The target is an ImmA/IrrE family metallo-endopeptidase from Culicoidibacter larvae.

Target sequence: MIEKIYDMVGSYDVCDIANRFGITITEVHPSLLSELGMIIPKLRTVYVREDLSPNLFEYTVAHELGHFFLHGHLVNNELYFSGFKGKLEKEANDFAIALVAKHHSIPEKQVKFYLNDTFPFLKLA

Starting antibody Fv, numbered sequentially along each chain: VH: QVQLQESGPGLVKPSETLSLTCAVSGHSINRTYYWGWIRQPPGRGLEWIGSIDVNGRSNTNPSLKSRATISVDTSKNQFSLKLNSVTAADTAVYYCARYSFLTNSFAYWGQGTLVTVSS VL: DIQLTQSPSFLSASVGDRVTIICRASQGIKFYLAWYQQKPGKAPKLLIYAGDNLRSGVPSRFSGSGSGTEFTLTISSLQPEDFATYYCQQDNSDPLTFGQGTKVEIK

Co-folded model of the target and the binder:
Amino acid sequence: MIEKIYDMVGSYDVCDIANRFGITITEVHPSLLSELGMIIPKLRTVYVREDLSPNLFEYTVAHELGHFFLHGHLVNNELYFSGFKGKLEKEANDFAIALVAKHHSIPEKQVKFYLNDTFPFLKLA
Amino acid sequence: QVQLQESGPGLVKPSETLSLTCAVSGHSINRTYYWGWIRQPPGRGLEWIGSIDVNGRSNTNPSLKSRATISVDTSKNQFSLKLNSVTAADTAVYYCARYSFLTNSFAYWGQGTLVTVSS
Amino acid sequence: DIQLTQSPSFLSASVGDRVTIICRASQGIKFYLAWYQQKPGKAPKLLIYAGDNLRSGVPSRFSGSGSGTEFTLTISSLQPEDFATYYCQQDNSDPLTFGQGTKVEIK
């Protein structure tokens, strides 16, 4: 998936990817969004808290792009809401880690280690 | 591949303002990195001046906080340094560089530009 | 402010020698230390990040080790192109700081 995205965009940068696919990234005040970010696939819009550091911003947007690319067709179908929220989040986490690792040319294990050390609340496996 | 290039006057008079611009090519100035200025007096070590994100949020070395202003112009894909009230102690090679929080380091640097503060 | 002190400040070595440079922090910085190489008239070049991670494209003779307050850069077999000044850098705490540098000369 990520390599196909790179072939289309020429970049692993979440801002470049979002722009190429017509996805708007909108930063919002923390009082308006309790989560770090969310995606509304029908609007092609990622909402992200404006108080995030660059690395947390990058990871958060990458996670939401993971939902867009891997789960976008499922969000519009009530059947997948009966299911497996934990699996979908794990897939988006794995996508985000892989994308960030490619963007910075560092191993996925190091991305995971760094994010867990800096943002322990993420609890990345 | 990202490339950074410093530009500005090589000679600045004491008490005046040092102004430098970093042109970024091969990558957009965006939310995923900080964009920094580092200086090096001739024959001496490196000093971090400050860094800025695309939204204009800057972090500046406390030693220079009262005199240094960093700004970004996304329409030109450039970021800039102004250092007020310069003295001979501000003579240095000035580098712009891109900072990654994932590595806590600067992987991409400009070639540097010498700024001399002299009457 | 976290002070980084490098040892030695200057060394002279022969091609093929093993070279060791130490960086000591005035307080703990976990693994948040980077090493740079700077040749005369050139910008610094990142070699190692997060204490022991070799940047892609850097020769394997360079390695980093350490954590907390003491870090080591090792060149296992010094080459003529390794003549340079080496700097450590931390950003565990603001402000970001560099060591004073270690100048390596080749005999």
């Amino acid at each position: 998936m990520i390599e196909k995205i790179y072939d289309m965009v020429g970049s692993y940068d979440v801002c470049d990817i979002a722009n190429r696919f017509g996805i708007t990234i909108t930063e919002v005040h923390p009082s308006l969004l309790s989560e770090l970010g969310m995606i509304i696939p029908k609007l092609r819009t990622v909402y992200v808290r404006e108080d995030l550091s660059p690395n947390l911003f990058e990871y958060t947007v990458a996670h939401e792009l993971g939902h867009f690319f891997l789960h976008g067709h499922l969000v519009n179908n009530e059947l997948y809401f009966s299911g497996f929220k934990g699996k979908l989040e794990k897939e988006a986490n794995d996508f985000a880690i892989a994308l960030v690792a490619k963007h910075h040319s560092i191993p996925e294990k190091q991305v995971k280690f760094y994010l867990n050390d800096t943002f322990p609340f993420l609890k990345l496996a | 591949q990202v490339q950074l290039q410093e530009s500005g006057p090589g000679l600045v008079k004491p008490s005046e303002t040092l102004s430098l611009t970093c042109a970024v090519s091969g990558h957009s100035i965006n939310r995923t990195y900080y964009w920094g200025w580092i200086r090096q007096p001739p024959g001496r070590g490196l000093e971090w001046i400050g860094s800025i994100d695309v939204n204009g949020r800057s972090n500046t070395n406390p030693s220079l906080k009262s005199r240094a202003t960093i700004s970004v112009d996304t329409s030109k894909n450039q970021f800039s340094l102004k250092l007020n009230s310069v003295t001979a102690a501000d003579t240095a090679v000035y580098y712009c560089a891109r900072y990654s929080f994932l590595t806590n380091s600067f992987a991409y640097w400009g070639q540097g530009t010498l700024v001399t503060v002299s009457s | 402010d976290i002070q980084l002190t490098q040892s030695p400040s200057f060394l002279s070595a022969s091609v093929g020698d093993r070279v060791t440079i130490i960086c000591r922090a005035s307080q703990g910085i976990k693994f948040y230390l980077a090493w740079y190489q700077q040749k005369p008239g050139k910008a610094p070049k990142l070699l190692i990040y997060a204490g022991d991670n070799l940047r892609s494209g850097v020769p394997s003779r360079f390695s980093g080790s350490g954590s907390g307050t003491e870090f080591t850069l090792t060149i296992s077999s010094l080459q003529p192109e390794d003549f340079a000044t080496y700097y450590c850098q931390q950003d565990n705490s603001d402000p970001l700081t560099f060591g004073q540098g270690t100048k390596v000369e080749i005999k």

Nothing here is measured experimentally; all structures and binding effects are computational predictions.

## Design 1

Heavy-chain Arg57Tyr replaces a positive charge in CDR-H2 with an aromatic ring. The starting antibody cannot be placed reliably on the target, so the arginine's contacts are unknown. Per the model, Arg57Tyr probably impairs recognition of the target. The variant cannot be placed either, leaving no structural explanation. The starting antibody remains the parent sequence.

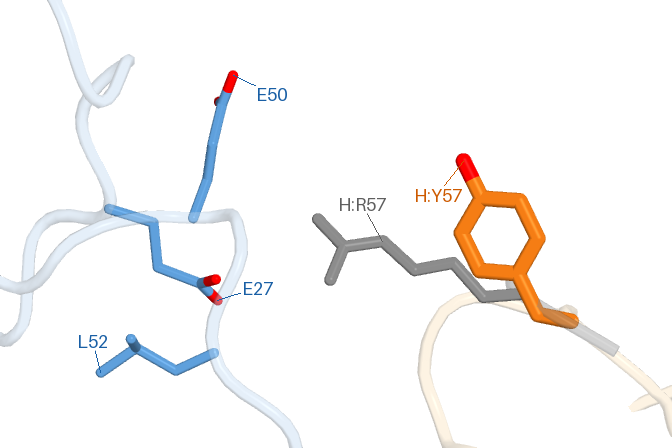
Heavy-chain Arg57Tyr, with the old side chain in gray, the new one in orange, and target Glu27, Glu50 and Leu52 in blue. Dashes in these pictures mark polar contacts in a single prediction; the text follows the consensus of the predictions, so the two can differ.

## Design 2

Heavy-chain Arg31Gln/Tyr33Thr/Ser100Ala removes a charge and a ring from CDR-H1 and a hydroxyl from CDR-H3, none with assignable contacts. Predicted affinity goes down, and the mutations are dropped. The binding geometry is still uncertain, and the three effects cannot be separated.

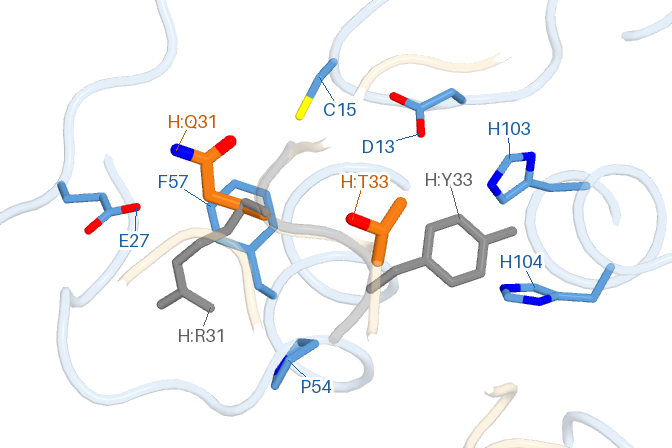
Heavy-chain Arg31Gln/Tyr33Thr with target Asp13, Cys15, Glu27, Pro54, Phe57, His103 and His104.

## Design 3

Heavy-chain Phe101Ser/Thr103Phe moves an aromatic ring two places along CDR-H3. Neither old residue has known contacts. In terms of predicted binding, the pair is an improvement over the parent sequence, and it is carried forward.

The antibody now has a defined position on the target. Heavy-chain Ser101 rests against target Asn55 and hydrogen bonds to it, while its backbone hydrogen bonds to target Tyr114. Heavy-chain Phe103 lies against target Ile106. A small residue plausibly suits the polar site and a ring the hydrophobic one, although neither mutation is tested alone.

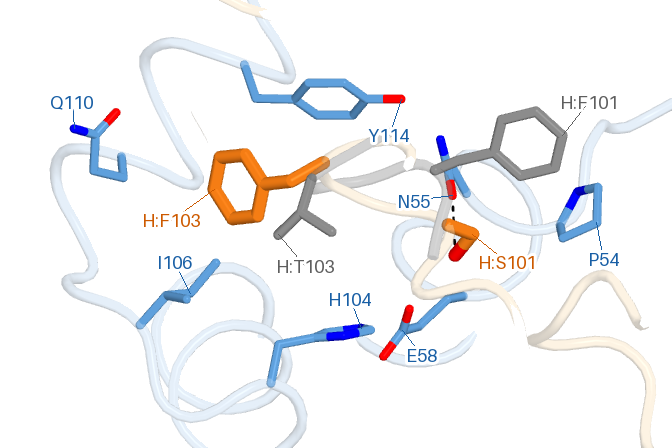
Heavy-chain Phe101Ser/Thr103Phe with target Pro54, Asn55, Glu58, His104, Ile106, Gln110 and Tyr114.

## Design 4

Heavy-chain Asn30Arg changes a CDR-H1 residue that hydrogen bonds to target Asp13 and touches target Cys15. The mutation is a large gain for predicted binding and joins the parent sequence.

The arginine forms salt bridges with target Asp13 and Asp16. Its reach and positive charge probably suit this acidic pair better than a short, neutral amide does. Nearby, heavy-chain Arg31 gains contact with target Glu27, and heavy-chain Asp53 with target Pro54. Heavy-chain Tyr33 leaves target His103 and replaces heavy-chain Thr32 as a hydrogen-bond partner of target Asp13.

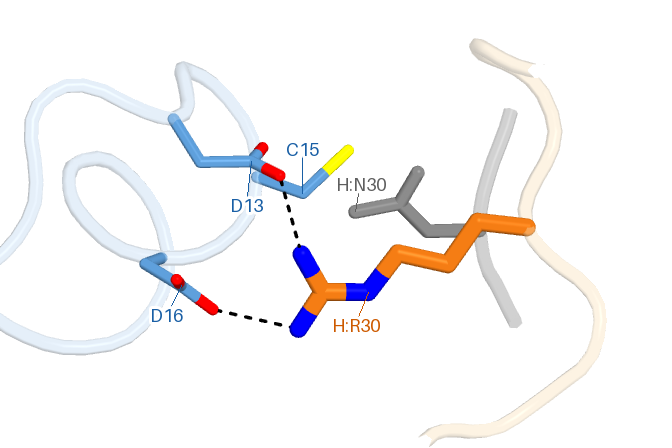
Heavy-chain Asn30Arg with target Asp13, Cys15 and Asp16.

## Design 5

Heavy-chain Arg31Lys/Leu102Phe is combined with light-chain Lys30Leu. Heavy-chain Arg31 forms a salt bridge with target Glu27, touches target Phe57 and hydrogen bonds to the backbone of target Glu50 and Leu52. Heavy-chain Leu102 sits among target Val100, His104 and Tyr114, with a backbone hydrogen bond to the last. Light-chain Lys30 lies along target Phe113 and pairs with target Asp117.

The variant is predicted to underperform the parent sequence by a wide margin and is discarded. It has no reliable placement. Lysine may fail to reproduce arginine's several hydrogen bonds, phenylalanine may crowd its site, and leucine cannot form a salt bridge; any of these could contribute.

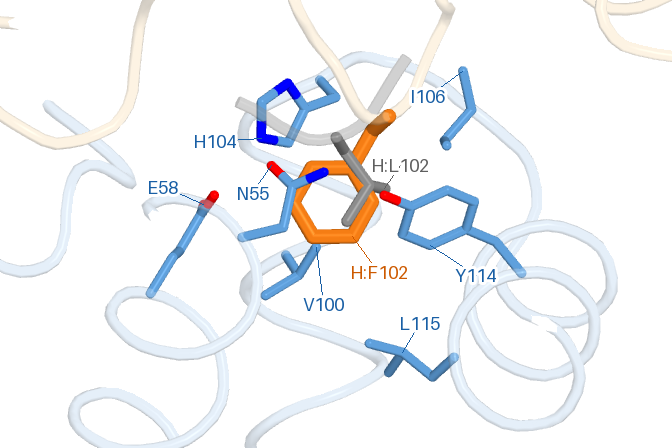
Heavy-chain Leu102Phe with target Asn55, Glu58, Val100, His104, Ile106, Tyr114 and Leu115.

## Design 6

Heavy-chain Thr32Leu accompanies light-chain Lys30Gln/Asn53Ile. The threonine touches target Phe57 and Glu58, and the lysine pairs with target Asp117. The asparagine, in CDR-L2, contacts target Ile106 and hydrogen bonds to target Gln110.

With these mutations, modelled binding worsens sharply, so the parent sequence stays. The complex is too uncertain to yield new contacts. Losing the light-chain salt bridge and hydrogen bond is a plausible cause, as is the extra bulk in CDR-H1.

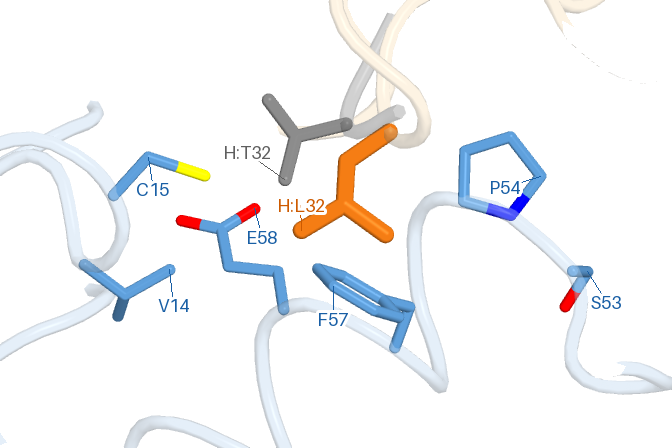
Heavy-chain Thr32Leu, overlaid on the parent pose, with target Val14, Cys15, Ser53, Pro54, Phe57 and Glu58.

## Design 7

Heavy-chain Arg30Asn/Tyr34His alters the arginine that bridges target Asp13 and Asp16 and a tyrosine that leans on target Pro54. Per the model, the pair probably impairs recognition severely, and it is not kept.

No dependable binding geometry emerges. Undoing the mutation from Design 4 likely accounts for at least part of the loss, while the histidine's share is unknown.

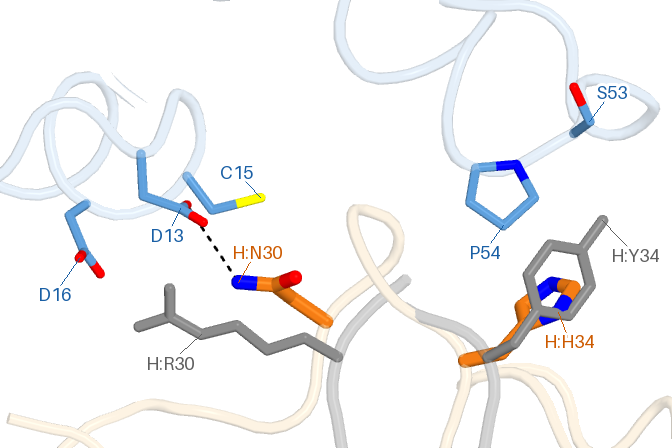
Heavy-chain Arg30Asn/Tyr34His with target Asp13, Cys15, Asp16, Ser53 and Pro54.

## Design 8

Heavy-chain Ser100Ile is paired with light-chain Phe31Tyr. The serine hydrogen bonds to target His104, and the CDR-L1 phenylalanine rests on target Gln110 and Phe113. Predicted affinity falls steeply, and both mutations are dropped.

The isoleucine touches target His104 without the hydrogen bond, and the tyrosine makes no consistent contact. Light-chain Ala50 loses its backbone hydrogen bond to target Gln110, while heavy-chain Tyr33 regains a hydrogen bond to target His103. The added hydroxyl may unsettle light-chain packing, but the isoleucine could also be responsible.

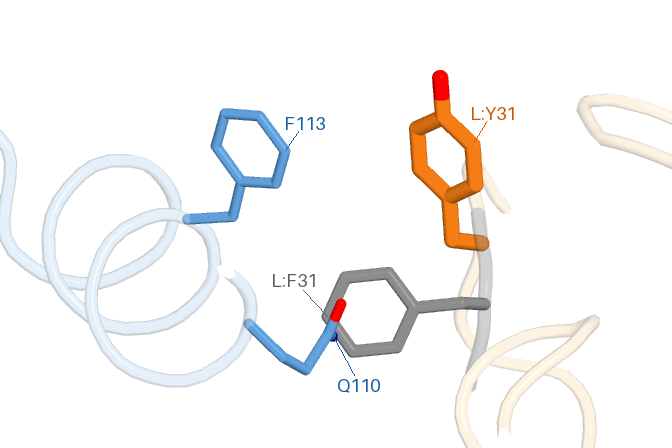
Light-chain Phe31Tyr with target Gln110 and Phe113.

## Design 9

Heavy-chain Arg31Val/Leu102Gln comes with light-chain Ala50His. The arginine engages target Glu27, Phe57, Glu50 and Leu52, and the leucine meets target Val100, His104 and Tyr114. The alanine's backbone hydrogen bonds to target Gln110.

In terms of predicted binding, this is a large step backward from the parent sequence, which is retained. The variant cannot be positioned with confidence. Design 5 alters the same two heavy-chain positions with a similar result, suggesting that one or both matter, though each design also changes the light chain.

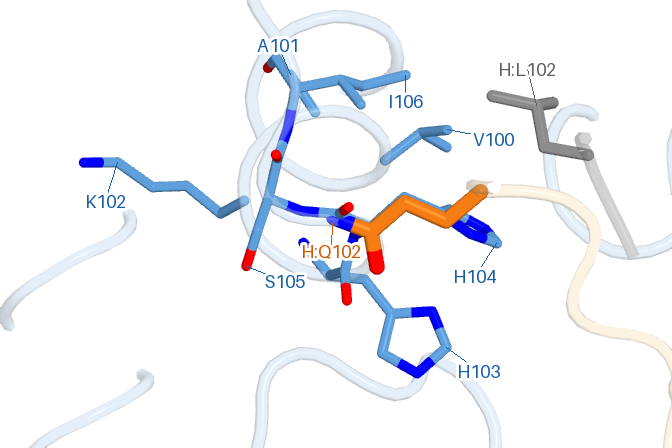
Heavy-chain Leu102Gln, overlaid on the parent pose, with target Val100 through Ile106.

## Design 10

Heavy-chain Phe103Tyr adds a hydroxyl to the ring that contacts target Ile106 and Tyr114. The mutation is a large loss for predicted binding and is discarded.

The tyrosine keeps target Ile106 but leaves target Tyr114, instead touching target His104 and hydrogen bonding to its backbone. Heavy-chain Ser101 switches its hydrogen bond from target Glu58 to Asn55. Heavy-chain Tyr33 shifts from target Asp13 to His103 and His104, and heavy-chain Asp53 loses target Pro54. The hydroxyl may draw the loop into a less favorable arrangement, at a cost the new hydrogen bond does not repay.

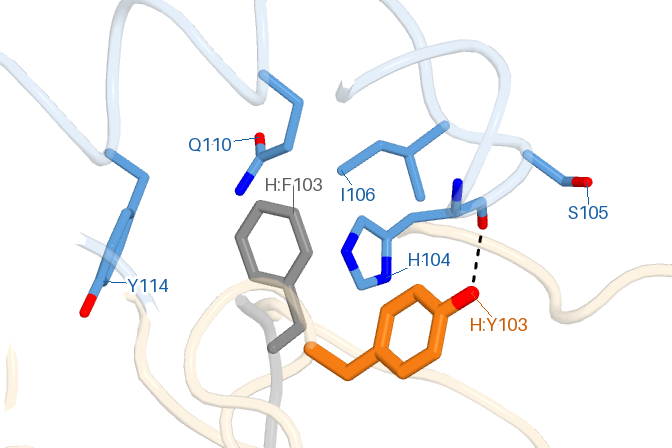
Heavy-chain Phe103Tyr with target His104, Ser105, Ile106, Gln110 and Tyr114.

## Design 11

Heavy-chain Ser100Met/Ser101Ala/Phe103Trp changes three CDR-H3 residues. The serines hydrogen bond to target His104 and Glu58 respectively, and the phenylalanine contacts target Ile106 and Tyr114. The variant's predicted binding roughly parallels that of the parent sequence, which stays in place.

The methionine grazes target His104, and the alanine touches target Asn55. Light-chain Tyr32 gains contact with target Asp117. Heavy-chain Tyr33 loses target Asp13, and heavy-chain Leu102 loses target Val100 and its hydrogen bond to target Tyr114. The tryptophan makes the same contacts as the tyrosine in Design 10, so those contacts alone cannot explain that loss. Its larger nonpolar surface or the accompanying mutations may compensate.

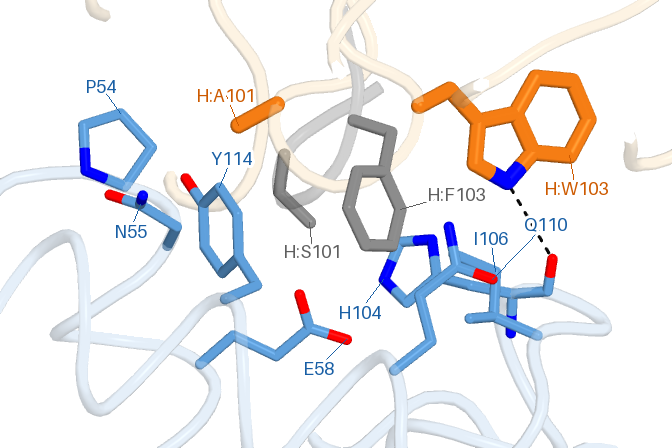
Heavy-chain Ser101Ala/Phe103Trp with target Pro54, Asn55, Glu58, His104, Ile106, Gln110 and Tyr114.

## Design 12

Heavy-chain Ser101Phe is combined with light-chain Lys30Glu. The serine sits against target Pro54 and Asn55 and hydrogen bonds to target Glu58; the lysine contacts target Phe113 and pairs with target Asp117. The computed consequence is much weaker binding, and neither mutation is kept.

The antibody no longer has a trustworthy placement. Phenylalanine may be too large for a site that accepts serine or alanine, and glutamate would be expected to repel target Asp117.

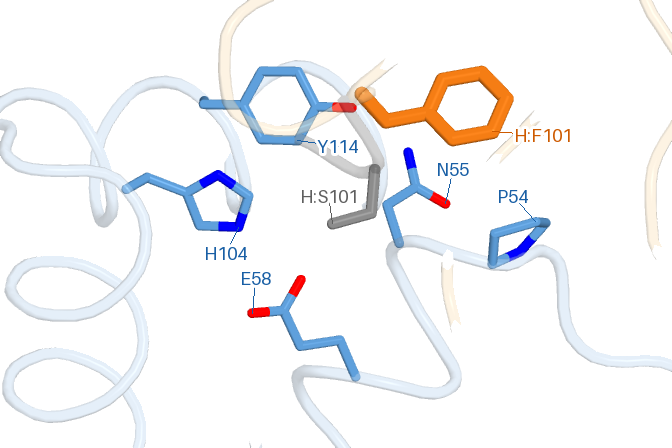
Heavy-chain Ser101Phe, overlaid on the parent pose, with target Pro54, Asn55, Glu58, His104 and Tyr114.

## Design 13

Heavy-chain Tyr99Ala/Ala107Asp, in CDR-H3, accompanies light-chain Asp94Tyr, in CDR-L3. None of the old residues contacts the target consistently. Per the model, the combination probably enhances recognition of the target, and all three mutations enter the parent sequence.

The new residues also lack steady contacts. Elsewhere, heavy-chain Asn55 gains a hydrogen bond to the backbone of target Glu50, and heavy-chain Tyr33 loses one to target Asp13. An indirect effect on loop shape is possible, but the contacts do not explain the gain.

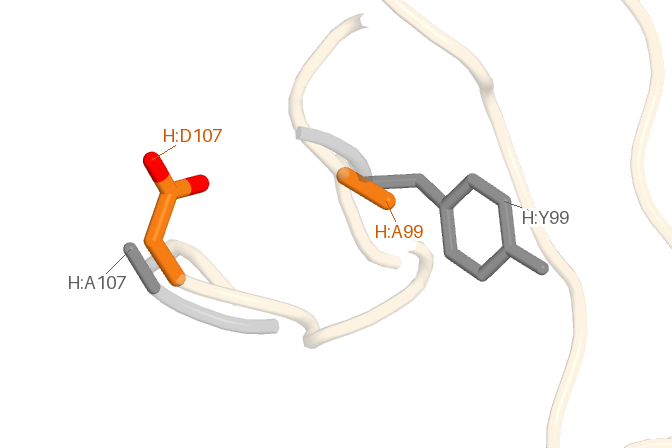
Heavy-chain Tyr99Ala/Ala107Asp, with no target residue near enough to draw.

## Design 14

Heavy-chain Val54Ala/Ser100Thr is paired with light-chain Phe31Leu. The CDR-H2 valine has no persistent contact, the serine now only brushes target His104, and the phenylalanine rests on target Gln110 and Phe113. Predicted affinity is about flat, and the parent sequence is unchanged.

The alanine makes no steady contact, and the threonine still brushes target His104. The leucine retains target Phe113 but not Gln110. Heavy-chain Tyr33 gains a hydrogen bond to target His103, while heavy-chain Arg31 loses one to the backbone of target Glu50. A nonpolar side chain may be enough at light-chain position 31.

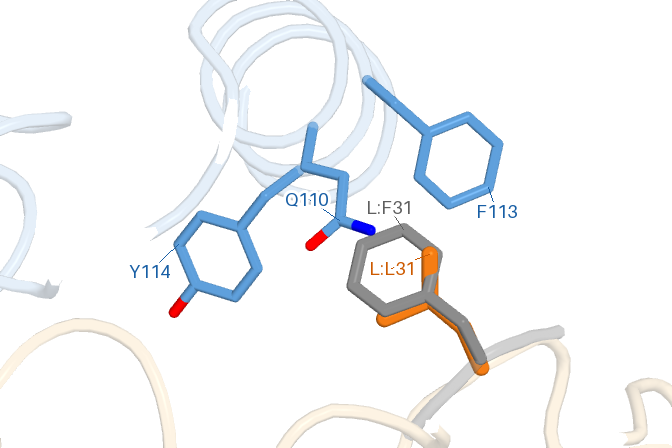
Light-chain Phe31Leu with target Gln110, Phe113 and Tyr114.

## What the predictions favor

Design 13 is the best overall, with a confidently modelled interface and far better predicted binding than the start. It carries heavy-chain Asn30Arg/Tyr99Ala/Phe101Ser/Thr103Phe/Ala107Asp and light-chain Asp94Tyr.

Final sequence: VH: QVQLQESGPGLVKPSETLSLTCAVSGHSIRRTYYWGWIRQPPGRGLEWIGSIDVNGRSNTNPSLKSRATISVDTSKNQFSLKLNSVTAADTAVYYCARASSLFNSFDYWGQGTLVTVSS VL: DIQLTQSPSFLSASVGDRVTIICRASQGIKFYLAWYQQKPGKAPKLLIYAGDNLRSGVPSRFSGSGSGTEFTLTISSLQPEDFATYYCQQDNSYPLTFGQGTKVEIK

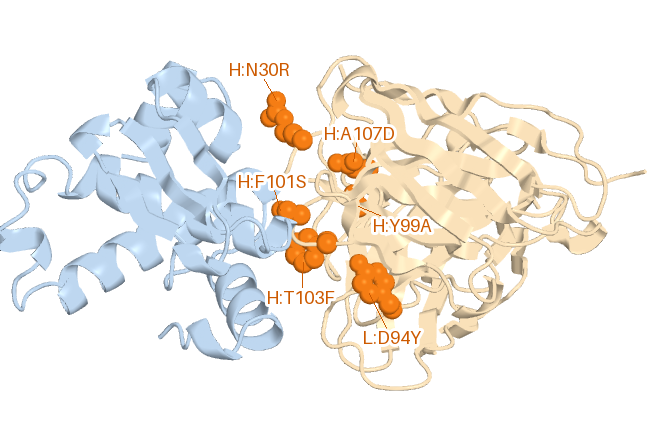
The final complex, with the target in pale blue, the antibody in pale orange and side chains that differ from the start as orange spheres.

The predictions favor positive charges facing the target's acidic residues. Heavy-chain Arg30, opposite target Asp13 and Asp16, is the only gain traced to a single mutation. Heavy-chain Arg31 similarly pairs with target Glu27, and light-chain Lys30 with target Asp117.

In heavy-chain CDR-H3, they favor a small residue at 101 beside target Pro54 and Asn55, leucine at 102 against target Val100, His104 and Tyr114, and phenylalanine at 103 on target Ile106 and Tyr114. Tryptophan at 103 is tolerated in one combination. A nonpolar light-chain residue 31 covers target Phe113, while light-chain Ala50 and Asn53 hydrogen bond to target Gln110.

The clearest thing to avoid is tyrosine at heavy-chain 103. On the weaker evidence of combined mutations, the predictions also disfavor replacing heavy-chain Arg30, Arg31 or Leu102, removing or reversing the charge of light-chain Lys30, and placing phenylalanine at heavy-chain 101 or tyrosine at light-chain 31.